# Mutations in a nanobody designed against a DUF6398 domain

The site on this DUF6398 domain-containing protein from Pseudomonadota posed a problem of mixed chemistry. Alanines and larger hydrophobic residues lay among charged side chains on a mostly helical surface, so a binder had to bury nonpolar groups without stranding charges. All structures and outcomes described here were computed, and none was measured.

Target sequence: MPQRIPKAMAEKFAAITTLTDAFCDEKLNDEYREMIHQVVGALARKRPSPLLRGTEKVWAAGAVHAVGRINFLDDPSHVNTD

Starting nanobody: QVQLQESGGGLVQAGGSLRLSCAVSGITFSKATMYWYRQAPGKQRELVAIIFRGGWTFYADSAKGRFTISRDNTKNTVYLQMDNLKPEDTAVYYCNARAGLDEYWGQGTQVTVSS

Predicted structure:
Amino acid sequence: MPQRIPKAMAEKFAAITTLTDAFCDEKLNDEYREMIHQVVGALARKRPSPLLRGTEKVWAAGAVHAVGRINFLDDPSHVNTD
Amino acid sequence: QVQLQESGGGLVQAGGSLRLSCAVSGITFSKATMYWYRQAPGKQRELVAIIFRGGWTFYADSAKGRFTISRDNTKNTVYLQMDNLKPEDTAVYYCNARAGLDEYWGQGTQVTVSS
Repeated sequence: MPQRIPKAMAEKFAAITTLTDAFCDEKLNDEYREMIHQVVGALARKRPSPLLRGTEKVWAAGAVHAVGRINFLDDPSHVNTD
Repeated sequence: QVQLQESGGGLVQAGGSLRLSCAVSGITFSKATMYWYRQAPGKQRELVAIIFRGGWTFYADSAKGRFTISRDNTKNTVYLQMDNLKPEDTAVYYCNARAGLDEYWGQGTQVTVSS
């Protein structure tokens, strides 16, 4: 789990990570789930947080995509397609 | 069929305590994010607390230090322990579960705090 999430962002963080958790359960793994939590947590801590604009669905898709591209570039064979 | 059933509400004097429960069926509870909301008459519904599937918790300012959210994945149940209750805590309390794209609400349980 990421560092402290600002109180103003708790609902948005929960909404996004609930979606990405479900995606990781189906298509990825717990390692990706934790990395996505760190990315979304970092965005939540920005002042102002960009998470306040846009939907949790769009942010969830973007977060999954971003983490997937980073890991693909570092280790293309790492992707778990289970 | 998904069901969220709240219980534990009632009438209590200021300074007292109540423990709300929400029993969940029809989903994989251990993967759900659980929420408590409340709505007082004439007011908008407000978040009280969140417990993530990993056990992390968040509290609204109105609940900090007085309320404790917890979950028991073996009983598929989320709890809200409410201590040092105040008349302004009077509301219908709702359990809410989110799992992926799905969102489910309980029927609500009335909490009334008399002075």

Residues were numbered sequentially along each chain, without an antibody scheme, and belong to the binder unless called target residues. Each design was made from and compared with the reference, the best design up to that point.

## Design 1: R98Q

R98 in CDR3 lay against target A15 and formed a salt bridge with target E56. R98Q was predicted to destabilize the complex greatly, and the starting nanobody remained the reference. No reliable binding mode emerged, perhaps because neutral glutamine could not replace the ion pair.

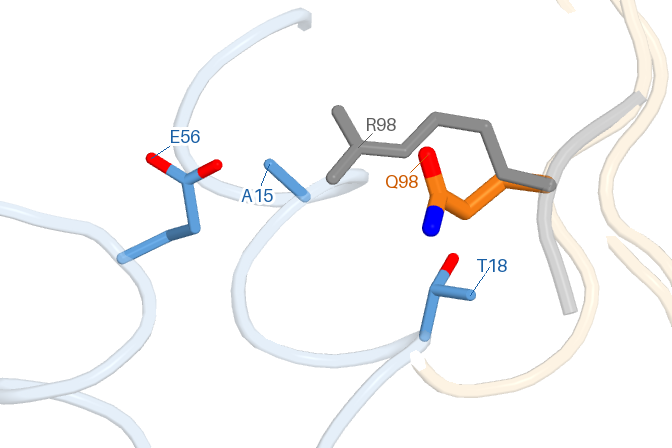
R98Q overlaid on the earlier pose near target A15, T18 and E56, with the old side chain gray, the new one orange and target residues blue. The close-ups each come from a single predicted structure, whose polar contacts are dashed; the text counts only contacts that most of the models share.

## Design 2: K31M, F52H, W56V

K31 in CDR1 touched target D25. In CDR2, F52 covered target F13 and A14, and W56 grazed target M1 and P2. The variant was predicted to bind far worse and was dropped. Its placement was uncertain; polar histidine may have suited the hydrophobic patch poorly, although no mutation was isolated.

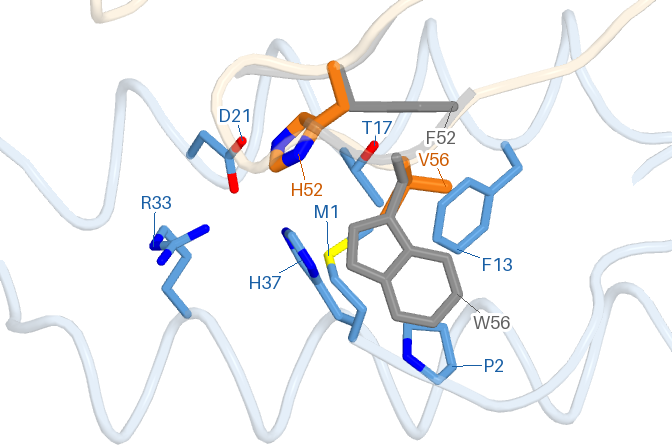
F52H and W56V overlaid on the earlier pose near target M1, P2 and F13.

## Design 3: T33V, F52T, G54S

T33 in CDR1 hydrogen-bonded to target T18, F52 met target F13 and A14, and G54 had no lasting partner. A large destabilization was predicted, with no dependable pose, and the set was discarded. Valine lacks the hydroxyl of T33 and threonine offers less nonpolar surface than F52, so either could have contributed.

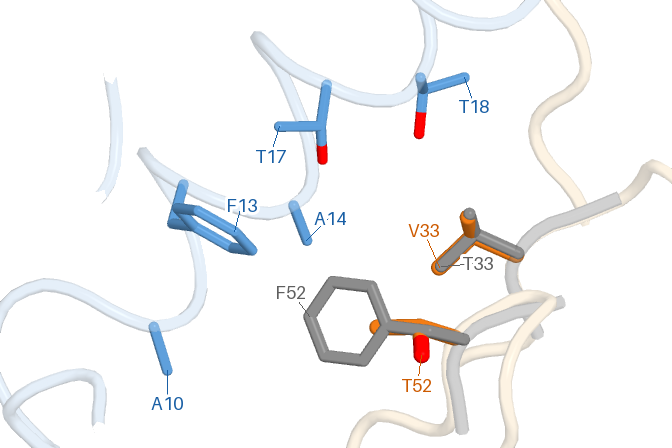
F52T and T33V with target F13, A14 and T18.

## Design 4: R53L

R53 in CDR2 formed salt bridges with target D21 and D25 while lying against the like-charged target R33. With leucine there, the nanobody was predicted to bind much worse, leaving the reference unchanged. The model could not place it confidently, which suggested that the aspartates needed a positive partner.

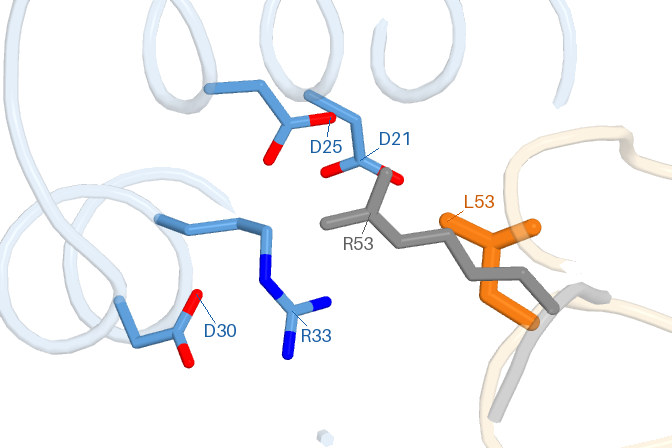
R53L overlaid on the earlier pose near target D21, D25 and R33.

## Design 5: Y35R, R53P, F58R

Y35 in CDR1 rested on target A14, R53 paired with the target aspartates, and F58 in CDR2 touched target K7 and A10. These mutations were predicted to destabilize the complex severely and were abandoned. The pose was unresolved. Losing the R53 charge and putting arginines against alanines were both plausible causes.

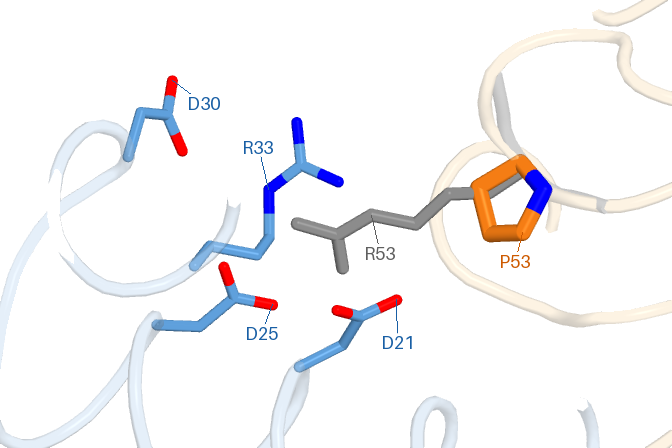
R53P overlaid on the earlier pose near target D21, D25 and R33.

## Design 6: E103Q

E103 in CDR3 made no persistent contact with the target. E103Q was predicted to stabilize the complex and became the reference. Q103 also stayed clear of the target, while framework Y37 added packing against target E11. Removing a negative charge may have eased approach to the acidic residues, but the contacts offered no clear explanation.

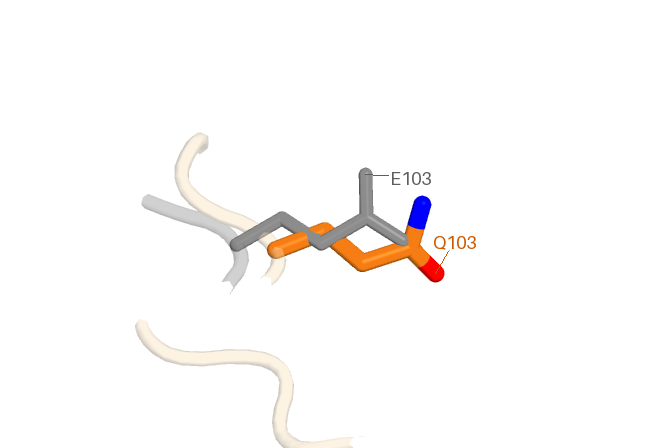
E103Q, with no target residue close enough to be drawn.

## Design 7: Y35W

Y35 had contacted target A14 in the starting complex. The tryptophan variant was predicted to bind far worse and was not kept. No trustworthy pose was found; the larger ring may not have fitted among its neighbors in this reference.

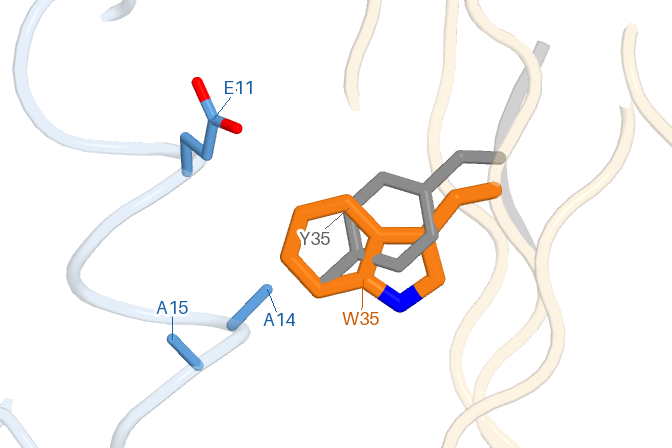
Y35W with target E11, A14 and A15.

## Design 8: R53K, F58Y, L101I

R53 bridged target D21 and D25, F58 touched target K7 and A10, and L101 in CDR3 lay against target L19 and K57. The combination was predicted to destabilize the complex greatly and was set aside. Although each mutation was conservative, no convincing pose remained. Lysine's shorter reach or isoleucine's branching might have mattered.

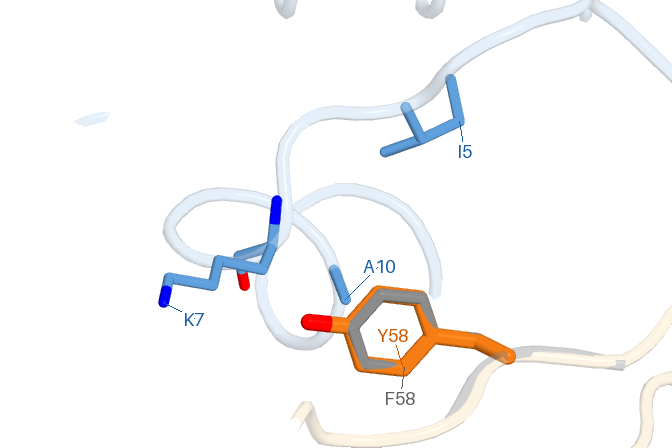
F58Y overlaid on the earlier pose near target I5, K7 and A10.

## Design 9: R53Y, R98K, G100V

R53 and R98 paired with target carboxylates, and G100 in CDR3 skimmed target T18, L19 and A22. Much worse binding was predicted, so the reference stood. The pose was unreliable, possibly through loss of the R53 charge or crowding at position 100.

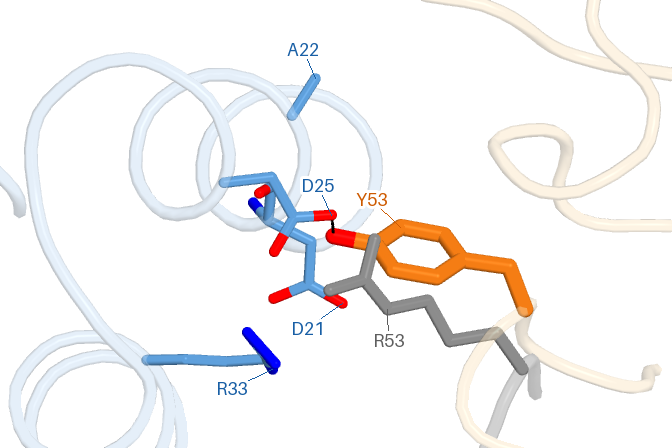
R53Y with target D21, A22, D25 and R33.

## Design 10: Y35F, R98I, L101I

Y35 met target A14, R98 target A15 and E56, and L101 target L19 and K57. This design was predicted to bind far worse and went no further. It could not be positioned with confidence. Loss of the salt bridge to target E56 was a possible cause, inseparable from the other changes.

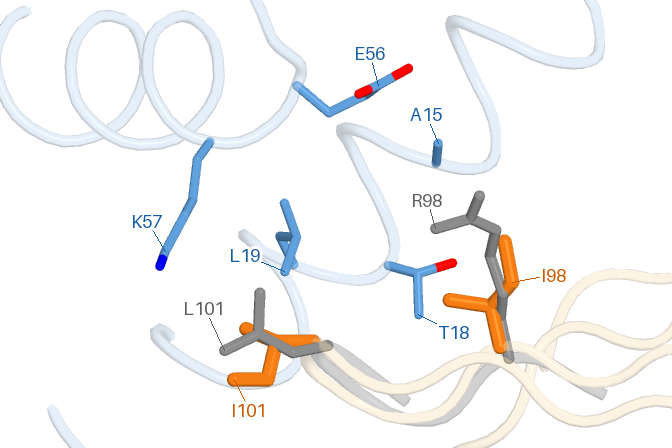
R98I and L101I with target A15, L19, E56 and K57.

## Design 11: I50V, W56A, G100Q

In CDR2, I50 touched target A10 and W56 target M1, while G100 lay lightly against target T18, L19 and A22. The mutations were predicted to destabilize the complex sharply and were rejected. No well-defined pose resulted. Valine may have left a gap, or glutamine may have lacked room.

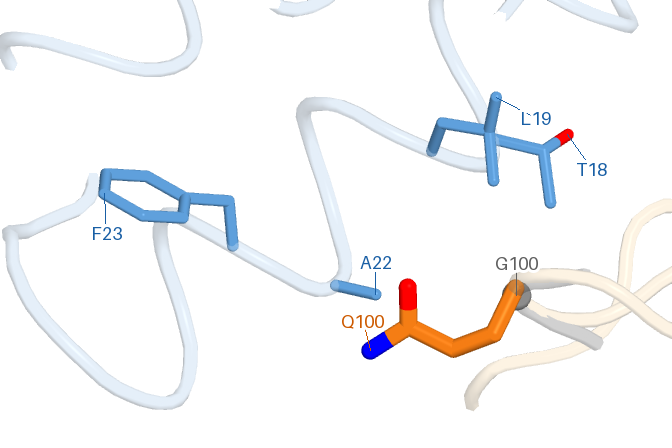
G100Q overlaid on the earlier pose near target T18, L19 and A22.

## Design 12: R53N, G100H, L101M

R53 engaged target D21 and D25, while G100 and L101 both bordered target L19. The variant was predicted to bind much worse and was not retained. Its binding mode was undetermined, as with the earlier replacements of R53 and G100, so either position could have been responsible.

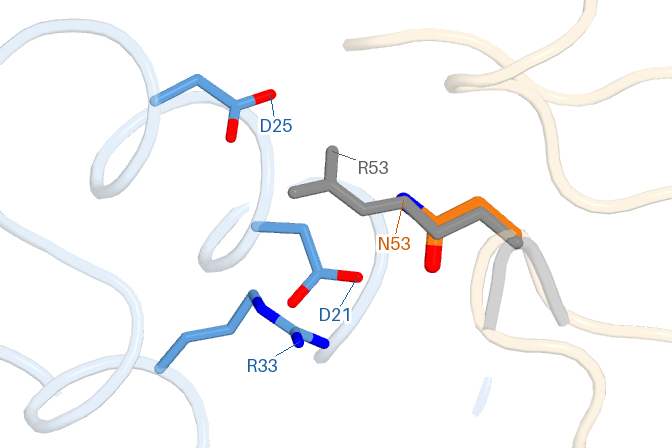
R53N overlaid on the earlier pose near target D21, D25 and R33.

## Design 13: F52L, W56D, Y59D

Within CDR2, F52 covered target F13 and A14, W56 touched target M1, and Y59 had no steady partner. Together the mutations were predicted to stabilize the complex, and all entered the reference.

L52 kept the hydrophobic contacts, D56 brushed target P2, and D59 formed a salt bridge with target K7. T33 added packing against target T18 and I50 against target E11 and A14, while Y35 and Y37 lost some packing. The new ion pair and a closer fit may both have helped.

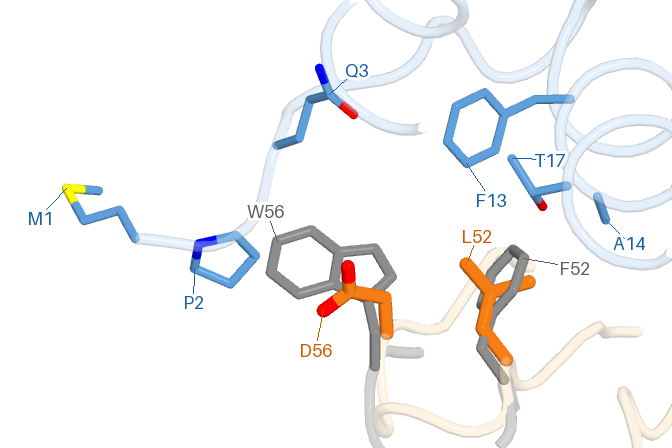
F52L and W56D with target M1, P2, F13 and A14.

## Design 14: Y35W, T57I, F58Y

Y35 now only grazed target A14, A15 and T18. T57 in CDR2 had no stable contact, and F58 lay against target I5, A10 and F13. The design was predicted to bind better and became the reference.

W35 packed against target E11, A14 and A15, and Y58 kept the ring contacts while hydrogen-bonding to the backbone of target Q3. I57 remained unengaged. L47 and I50 lost contact with target E11, and D61 exchanged its salt bridge to target K7 for packing. Because Y35W alone had been strongly unfavorable, its fit probably depended on the CDR2 changes.

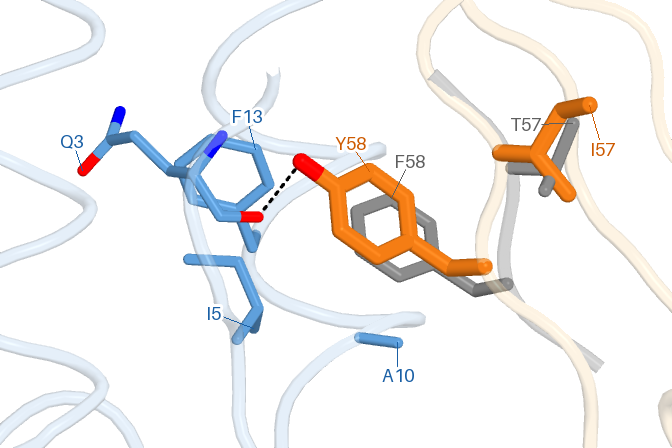
F58Y and T57I with target Q3, I5, A10 and F13.

## Design 15: K31D, L52Y, L101K

K31 touched target D25, L52 target A14, and L101 target L19 and K57. The set was predicted to destabilize the complex greatly and was discarded.

The pose shifted. Y52 reached target I5, F13 and A14 and hydrogen-bonded to the backbone of target A10, and D56 engaged target Q3. However, D31 sat beside the like-charged target D25, K101 disengaged, T33 lost target T18, and W35 lost target A15. Repulsion and lost packing probably outweighed the gains.

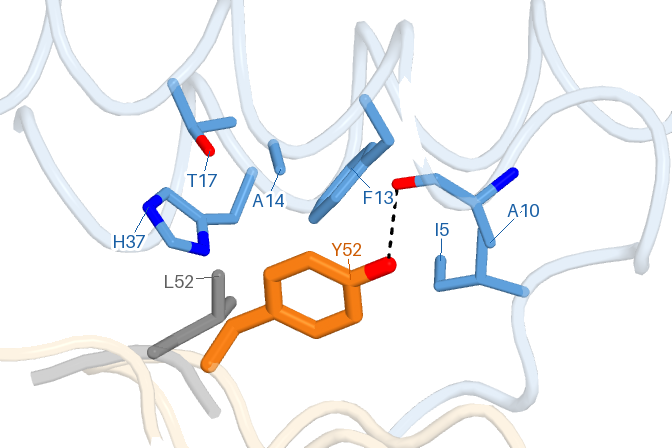
L52Y with target I5, A10, F13 and A14.

## Design 16: R98F

In this reference, R98 only brushed target A15 and T18. R98F was predicted to bind worse and was not adopted. F98 packed against target A15, T18 and L19, and Y37 and L47 regained packing with target E11, but L101 lost target L19 and K57. The ring apparently competed with L101 for the same surface.

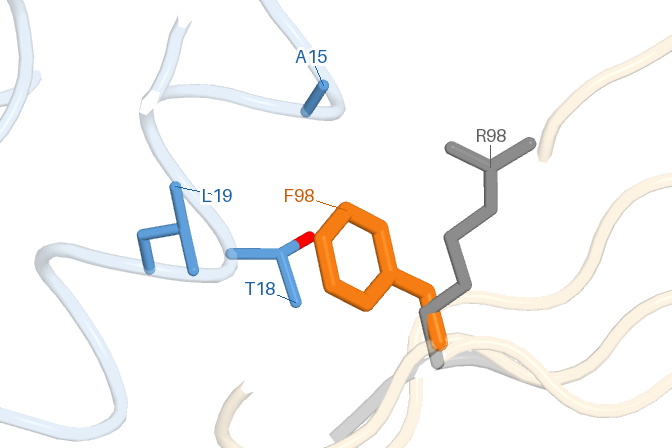
R98F with target A15, T18 and L19.

## Design 17: I57T, Y58F, D59Y

I57 had no partner, Y58 hydrogen-bonded to the backbone of target Q3, and the main chain of D59 hydrogen-bonded to target K7. These reversions were predicted to destabilize the complex, and the reference was kept.

F58 preserved the ring contacts and T57 stayed unengaged, but both hydrogen bonds disappeared, a likely cost. I50 lost target A10 and D56 lost target P2. D61 recovered its salt bridge to target K7, although K64 now lay near that like charge.

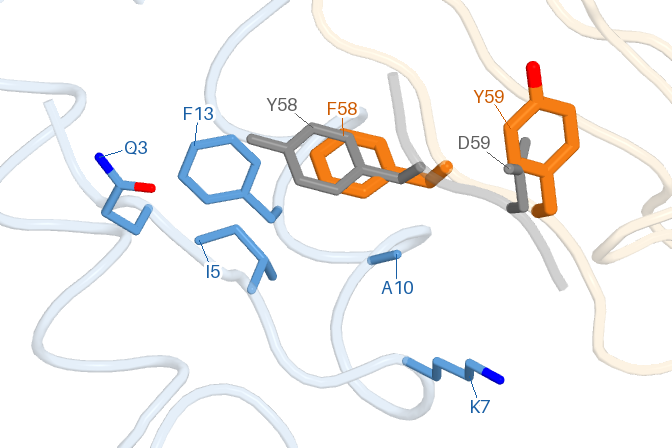
Y58F and D59Y with target Q3, K7, A10 and F13.

## The final design and the preferences of the site

Design 14 was the best overall, carrying Y35W, F52L, W56D, T57I, F58Y, Y59D and E103Q. It was predicted to bind far better than the starting nanobody, with a confidently modelled interface.

Final sequence: QVQLQESGGGLVQAGGSLRLSCAVSGITFSKATMWWYRQAPGKQRELVAIILRGGDIYDADSAKGRFTISRDNTKNTVYLQMDNLKPEDTAVYYCNARAGLDQYWGQGTQVTVSS

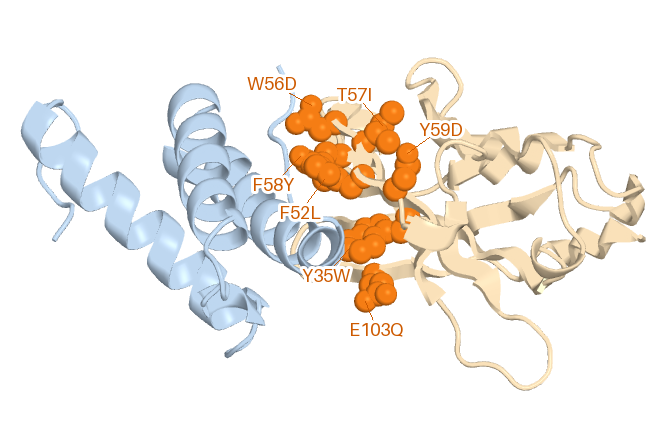
The final complex, with the target pale blue, the binder pale orange and side chains that differ from the start as orange spheres.

The predictions favored a hydrophobic center, with I50, L52 and, in this CDR2 setting, W35 covering target A10, A14 and A15. Y58 supplied a ring for target I5 and F13 and a hydroxyl for the backbone of target Q3. T33 and Y37 hydrogen-bonded to target T18 and E11. At the edges, the favored design placed positive K31 and R53 by target D21 and D25, acidic D59 and D61 by target K7, and L101 against target L19 and K57, with neutral Q103 outside the interface.

The predictions argued against replacing R53 or R98, and against bulk at position 98 that could displace L101. Acid at position 31, lysine at 101 and side chains at 100 appeared only in unfavorable combinations, so they warranted caution without individual blame.